# Reading a series of antibody Fv mutants against a luciferase domain-containing protein

The starting design was an antibody Fv that lay across a mostly helical face of its target, a luciferase domain-containing protein. All structures and outcomes here were predicted by computation, and none was measured. Numbering is sequential along each chain.

Target: MTAAHRAMALLETWPNLVSGPPRCTVGHAFASAGHEIVHFHSDDSADLYLTRTAVERLLPQFAHATAIRVRPGASWITVLLDCDADVQLLLGLVSVALKEHGAVTPRRPSPPCDWERPPVVPGPRPGAARRMVDRLMPHAH

Starting design: VH: QITLKESGPTLVKPTQTLTLTCTFSGFSLSNPEVYASWIRQPPGKALEWLASIYADDSKNYNPSLKSRLTVTKDTSKNQVVLTMTNMDPVDTATYYCARAIFNIFDYWGQGTLVTVSS VL: DIQMTQSPSSLSTSVGDRVTITCRASQDIFHFLAWYQQKPGKAPKLLIYDADKLQSGVASRFSGSGSGTDFTFTISSLQPEDVATYFCQQHLFVPVTFGQGTKLEIK

VH gathered around the target's Cys83 to Leu91 stretch, where VH Pro32, Tyr35, Tyr54 and Phe102 all met target Gln88. Nearby, VH Asp56 formed a salt bridge with target Arg6. VL Phe30, Phe32 and Phe93 covered a hydrophobic patch that included target Leu58, Phe62 and Val96, while polar VL residues engaged its rim.

## 1. VL Phe30Leu and VL His31Phe

Given VL Phe30Leu and His31Phe, the mutant was expected to fall short of the starting design in binding. Leu30 kept target Leu58 and Val96 but no longer reached Ala54 or Arg57. Phe31 preserved the packing on target Val96 and Lys99 but could not hydrogen-bond to Ser95 as histidine had. Either loss may have mattered, and the start remained the working design.

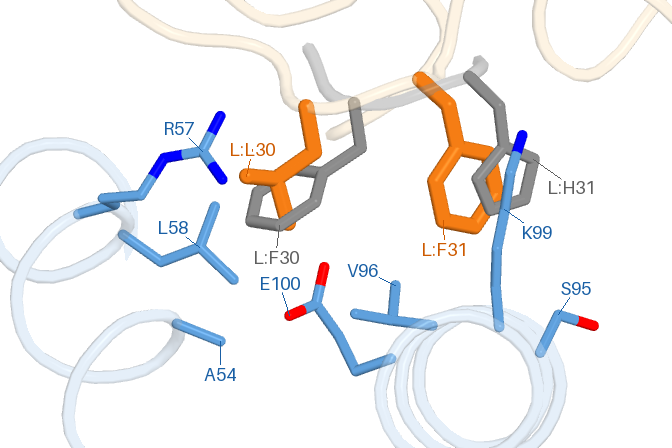
VL Phe30Leu and His31Phe near target Arg57, Leu58, Ser95 and Val96, with old side chains gray, new ones orange and target residues blue. Throughout, dashed lines are the polar contacts of just the one model drawn; the text goes by what most predictions agree on, which may be fewer bonds.

## 2. VL Phe30Tyr

The model estimated that VL Phe30Tyr diminished binding. Tyrosine added hydrogen bonds to target Arg57 and Glu100 and stayed on Leu58 and Val96, but gave up packing against Ala54 and Arg57. Hydrogen bonds to charged surface residues compete with water, so these may not have repaid the loss.

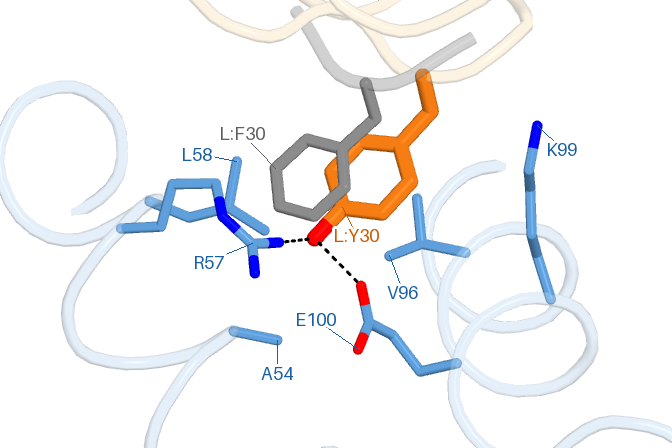
VL Phe30Tyr among target Ala54, Arg57, Leu58, Val96 and Glu100.

## 3. VH Glu33Asp and VH Tyr54Trp

The binder with VH Glu33Asp and Tyr54Trp was predicted to underperform the working design by a wide margin. Glu33 had rested on target Leu10, and Tyr54 on target Asp84, Ala85 and Gln88. The mutant could not be placed reliably, so a too-short aspartate or a too-bulky tryptophan remained guesses.

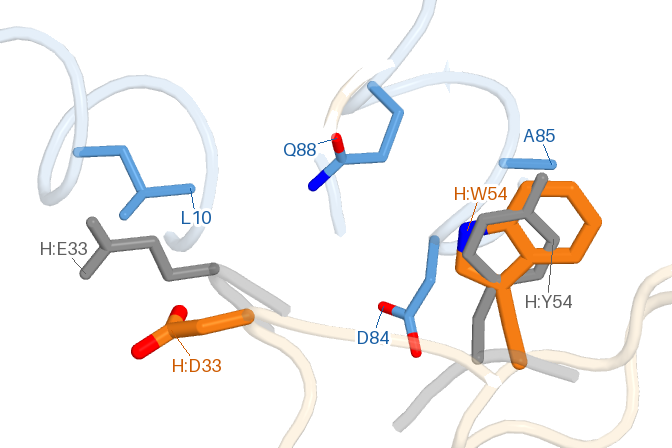
VH Glu33Asp and Tyr54Trp with target Leu10, Asp84, Ala85 and Gln88.

## 4. VH Tyr54Phe

With VH Tyr54Phe, the Fv was expected to bind about as avidly as the working design. Both rings lay against target Asp84, Ala85 and Gln88, suggesting that the hydroxyl contributed little. Tyrosine was retained.

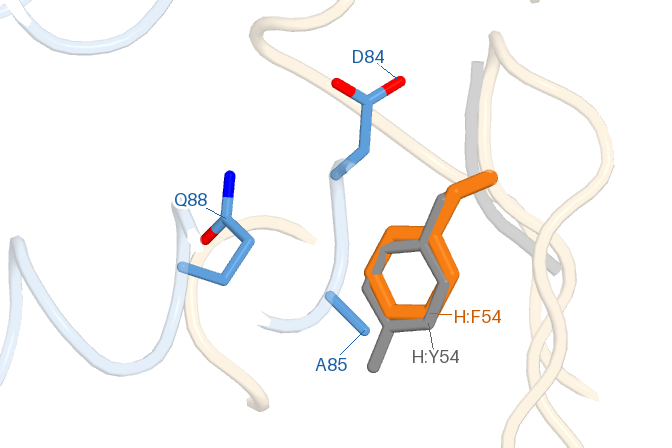
VH Tyr54Phe beside target Asp84, Ala85 and Gln88.

## 5. VH Asn60Leu and VL Phe93Met

VH Asn60Leu with VL Phe93Met amounted to a large downgrade in predicted binding. VH Asn60 had only grazed target Ala85, whereas VL Phe93 had sat against target Leu58, Gln61 and Phe62. Trading that rigid ring for a flexible chain was a plausible cause, but the mutations came together and gave no trustworthy complex to inspect.

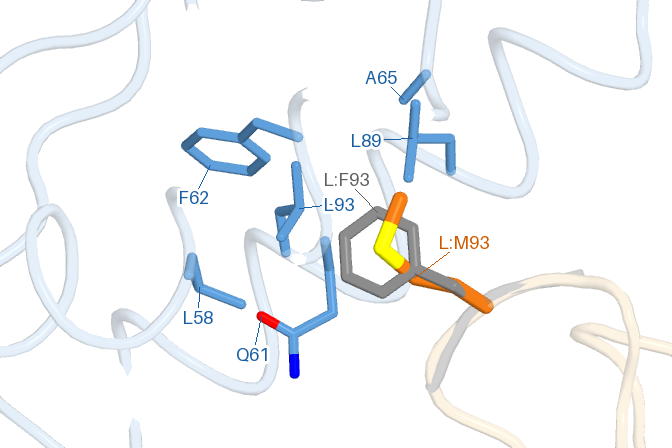
VL Phe93Met near target Leu58, Gln61, Phe62 and Leu93.

## 6. VH Ser58His and VL Phe93Met

Given VH Ser58His and VL Phe93Met, binding was expected to fall far short of the working design's. Its placement was again uncertain. The shared methionine became more suspect, although histidine might also have crowded the spot where the small VH Ser58 had touched target Cys83.

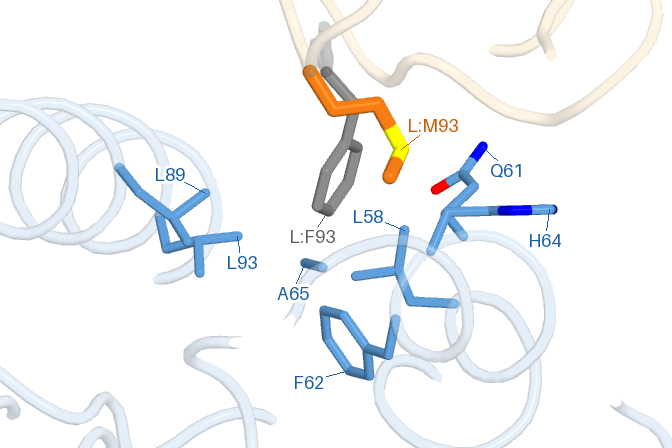
VL Phe93Met with target Leu58, Phe62, His64 and Leu89.

## 7. VH Glu33Leu and VL Gln27His

By the model's estimate, VH Glu33Leu with VL Gln27His left binding about unchanged. VH residue 33 exchanged packing on target Leu10 for a backbone hydrogen bond to Gln88. VL residue 27 went from hydrogen-bonding target Gln61 to simply resting against it. The mutations may have been individually neutral or may have cancelled out, and the pair was not carried forward.

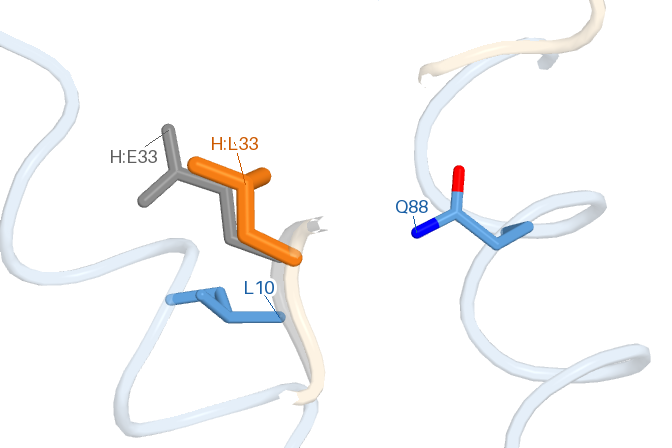
VH Glu33Leu with target Leu10 and Gln88.

## 8. VH Glu33Ser

The VH Glu33Ser mutant underperformed the working design in predicted binding. Serine only brushed target Leu10 and Gln88, where glutamate had lain against Leu10. Since leucine was tolerated in mutant 7, side-chain size may have mattered more here than charge.

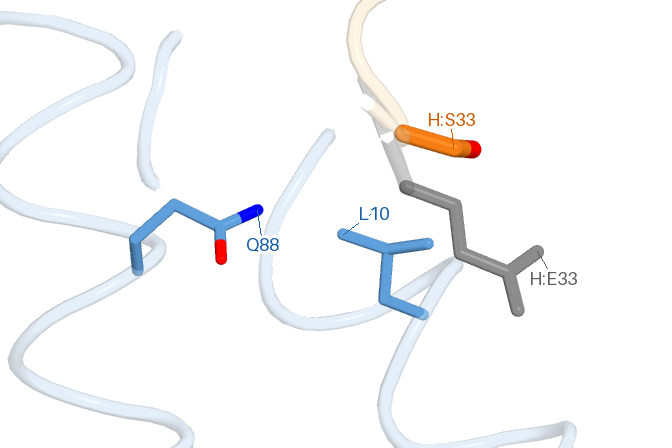
VH Glu33Ser near target Leu10 and Gln88.

## 9. VL Phe30Tyr and VL Phe93Lys

With VL Phe30Tyr and Phe93Lys, the Fv was expected to bind far less avidly than the working design. No dependable binding geometry emerged. Tyr30 alone had cost less, which pointed to extra harm from Lys93, plausibly because it brought a charge to the greasy surface of target Leu58 and Phe62.

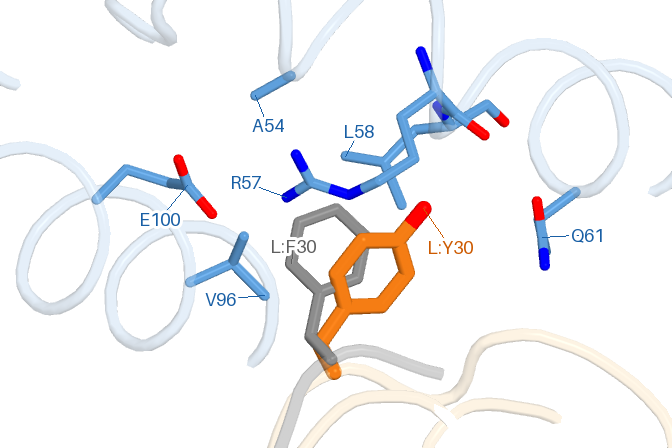
VL Phe30Tyr with target Arg57, Leu58, Gln61, Val96 and Glu100.

## 10. VH Tyr54Gln and VL Phe93Trp

Together, VH Tyr54Gln and VL Phe93Trp were a steep downgrade to modelled binding. Glutamine removed the ring that had covered target Asp84, Ala85 and Gln88, and tryptophan may have been too large beside target Leu58 and Phe62. The model could not settle on a complex, and the two effects were not separable.

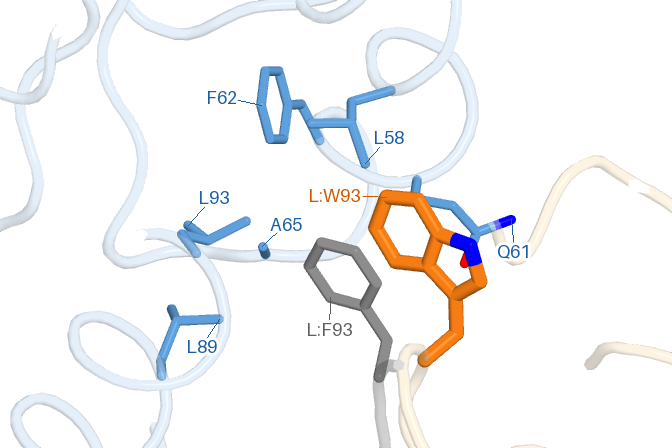
VL Phe93Trp, laid onto the earlier design's pose, near target Leu58, Gln61 and Phe62.

## 11. VH Phe102Ile and VL Gln27His

Given VH Phe102Ile and VL Gln27His, the mutant was expected to surpass the working design in binding. VH Ile102 kept the backbone hydrogen bond to target Gln88 and the packing on Leu91, but no longer leaned on Gln88. VL His27 lost the hydrogen bond to target Gln61 and hardly reached it.

These contacts did not explain the gain. A compact aliphatic side chain may have fitted better beside target Leu91, but it was never tested alone. Both mutations entered the working design.

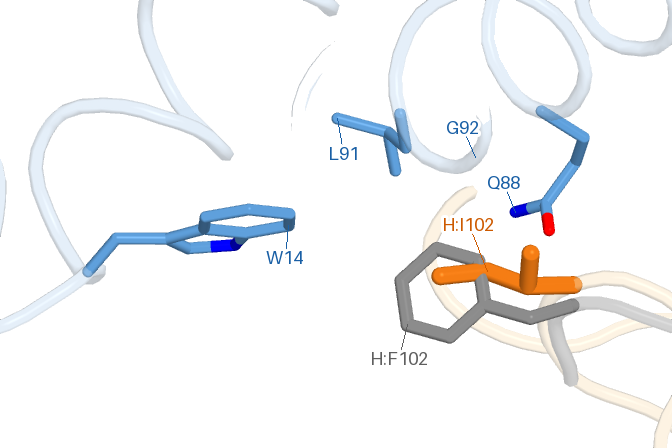
VH Phe102Ile among target Trp14, Gln88, Leu91 and Gly92.

## 12. VH Asp56Lys and VL Phe30Ile

The model estimated that VH Asp56Lys with VL Phe30Ile sharply diminished binding, and it found no convincing placement. VH Asp56 had paired with target Arg6 and hydrogen-bonded to the Asp84 backbone. Lysine would face a like charge at Arg6, even if it eased the repulsion from Asp84. VL Ile30 meanwhile removed the ring spanning target Ala54, Arg57, Leu58, Val96 and Glu100. Either could have been responsible.

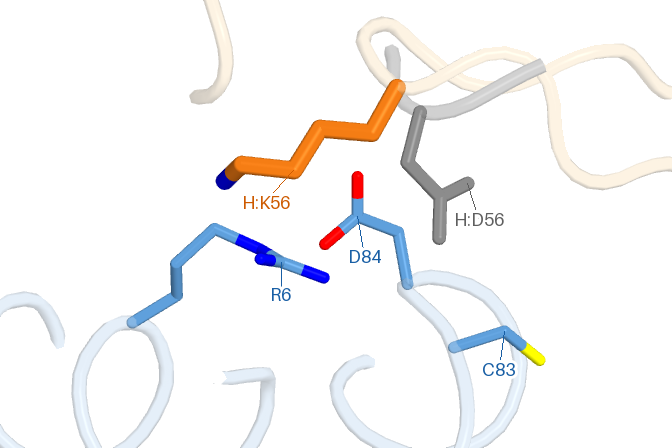
VH Asp56Lys, laid onto the earlier design's pose, with target Arg6, Cys83 and Asp84.

## 13. VL His27Gln and VL Val94Leu

The binder with VL His27Gln and Val94Leu was predicted to outbind the working design. Returning to glutamine restored the hydrogen bond to target Gln61. Neither valine nor leucine at VL 94 touched the target consistently, so any effect there was presumably indirect, perhaps through the loop carrying VL Phe93. The credit could not be divided, and both were carried forward.

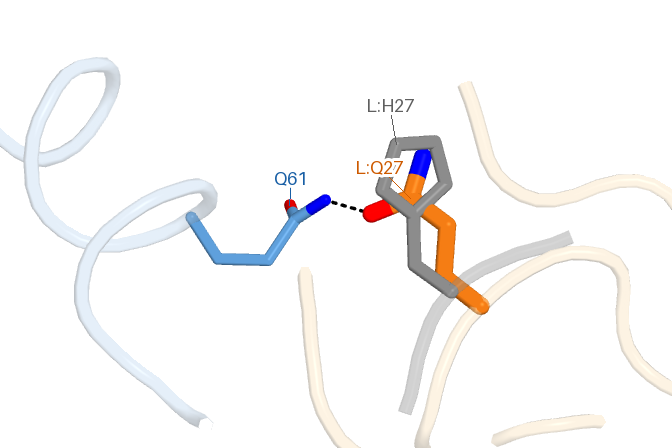
VL His27Gln beside target Gln61.

## 14. VH Ser58Gln and VH Ile101Gln

With VH Ser58Gln and Ile101Gln, the Fv was expected to bind much less avidly than the working design. Gln58 still touched target Cys83 but lacked the hydrogen bond that Ser58 by now made to the Ala85 backbone. The salt bridge from VH Asp56 to target Arg6 also vanished, and added packing by VL His31 evidently did not compensate. VH residue 101 only skimmed target Gln88 before and after, though a polar replacement could have unsettled its loop.

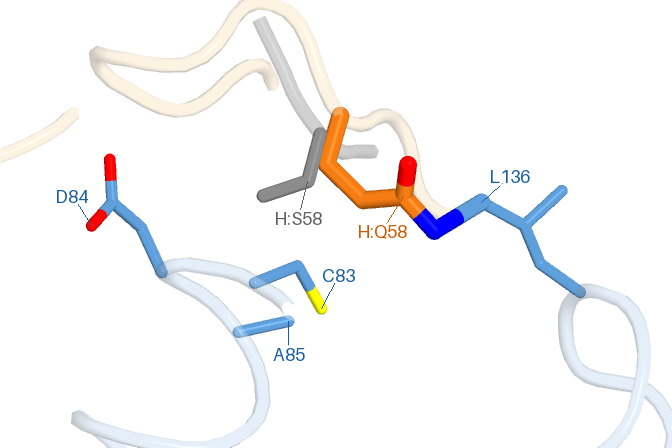
VH Ser58Gln near target Cys83, Asp84 and Ala85.

## 15. VL Phe32Lys

VL Phe32Lys was an upgrade to predicted binding and joined the working design. Lysine gave up the ring's contact with target Gly92, kept Val96 and added a hydrogen bond to Ser95. Its hydrocarbon stem and polar tip probably suited this boundary between greasy and polar surface.

Elsewhere, VL Asp52 gained a salt bridge to target Lys99, and VL Phe93 reached target His64. Target Gln61 now hydrogen-bonded with the VL Asp28 backbone instead of VL Gln27. Some of the benefit may have come from this resettling.

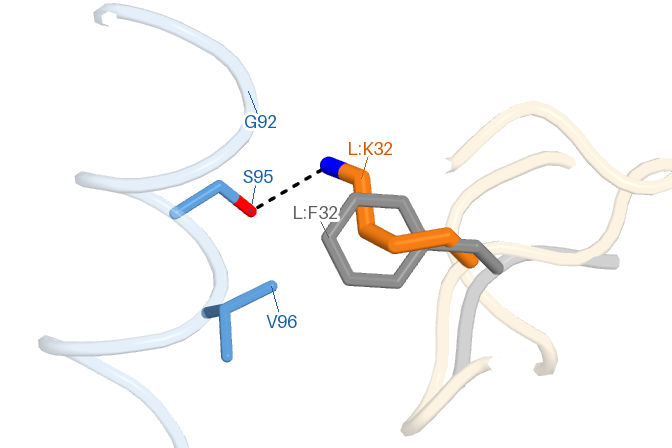
VL Phe32Lys with target Gly92, Ser95 and Val96.

## What this target wants from a binder

Mutant 15 was the best overall, with predicted binding far better than the start's and a confidently modelled interface. It differed from the start by VH Phe102Ile, VL Phe32Lys and VL Val94Leu.

Final design: VH: QITLKESGPTLVKPTQTLTLTCTFSGFSLSNPEVYASWIRQPPGKALEWLASIYADDSKNYNPSLKSRLTVTKDTSKNQVVLTMTNMDPVDTATYYCARAIINIFDYWGQGTLVTVSS VL: DIQMTQSPSSLSTSVGDRVTITCRASQDIFHKLAWYQQKPGKAPKLLIYDADKLQSGVASRFSGSGSGTDFTFTISSLQPEDVATYFCQQHLFLPVTFGQGTKLEIK

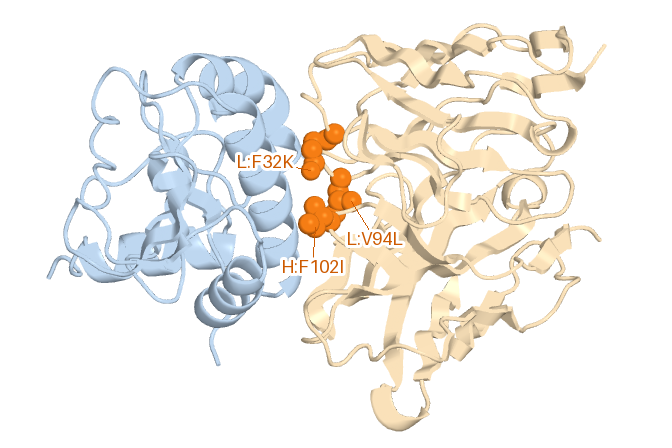
The whole final complex, with the target pale blue, the binder pale orange and side chains that differ from the start as orange spheres.

In VL, the predictions favored phenylalanines at 30 and 93 over the hydrophobic surface around target Leu58, although 93 was never changed alone. At the rim they favored polar partners: VL His31 and Lys32 for target Ser95, VL Asp28 for target Arg57, and VL Asp52 for target Lys99. The two aspartates were supported by contacts only.

In VH, they favored tyrosine or phenylalanine at 54, with Asp56 and a small Ser58 beside target Arg6 and Cys83 to Ala85, though the evidence for 56 and 58 came from paired mutations. The backbones of VH 32, 33 and 102 held target Gln88, while the aliphatic Ile102 lay against target Trp14 and Leu91.

The predictions argued against shrinking VH 33 to serine or adding a hydroxyl at VL 30. Less directly, they also argued against replacing the VL 93 ring, enlarging VH 58 or reversing the charge at VH 56.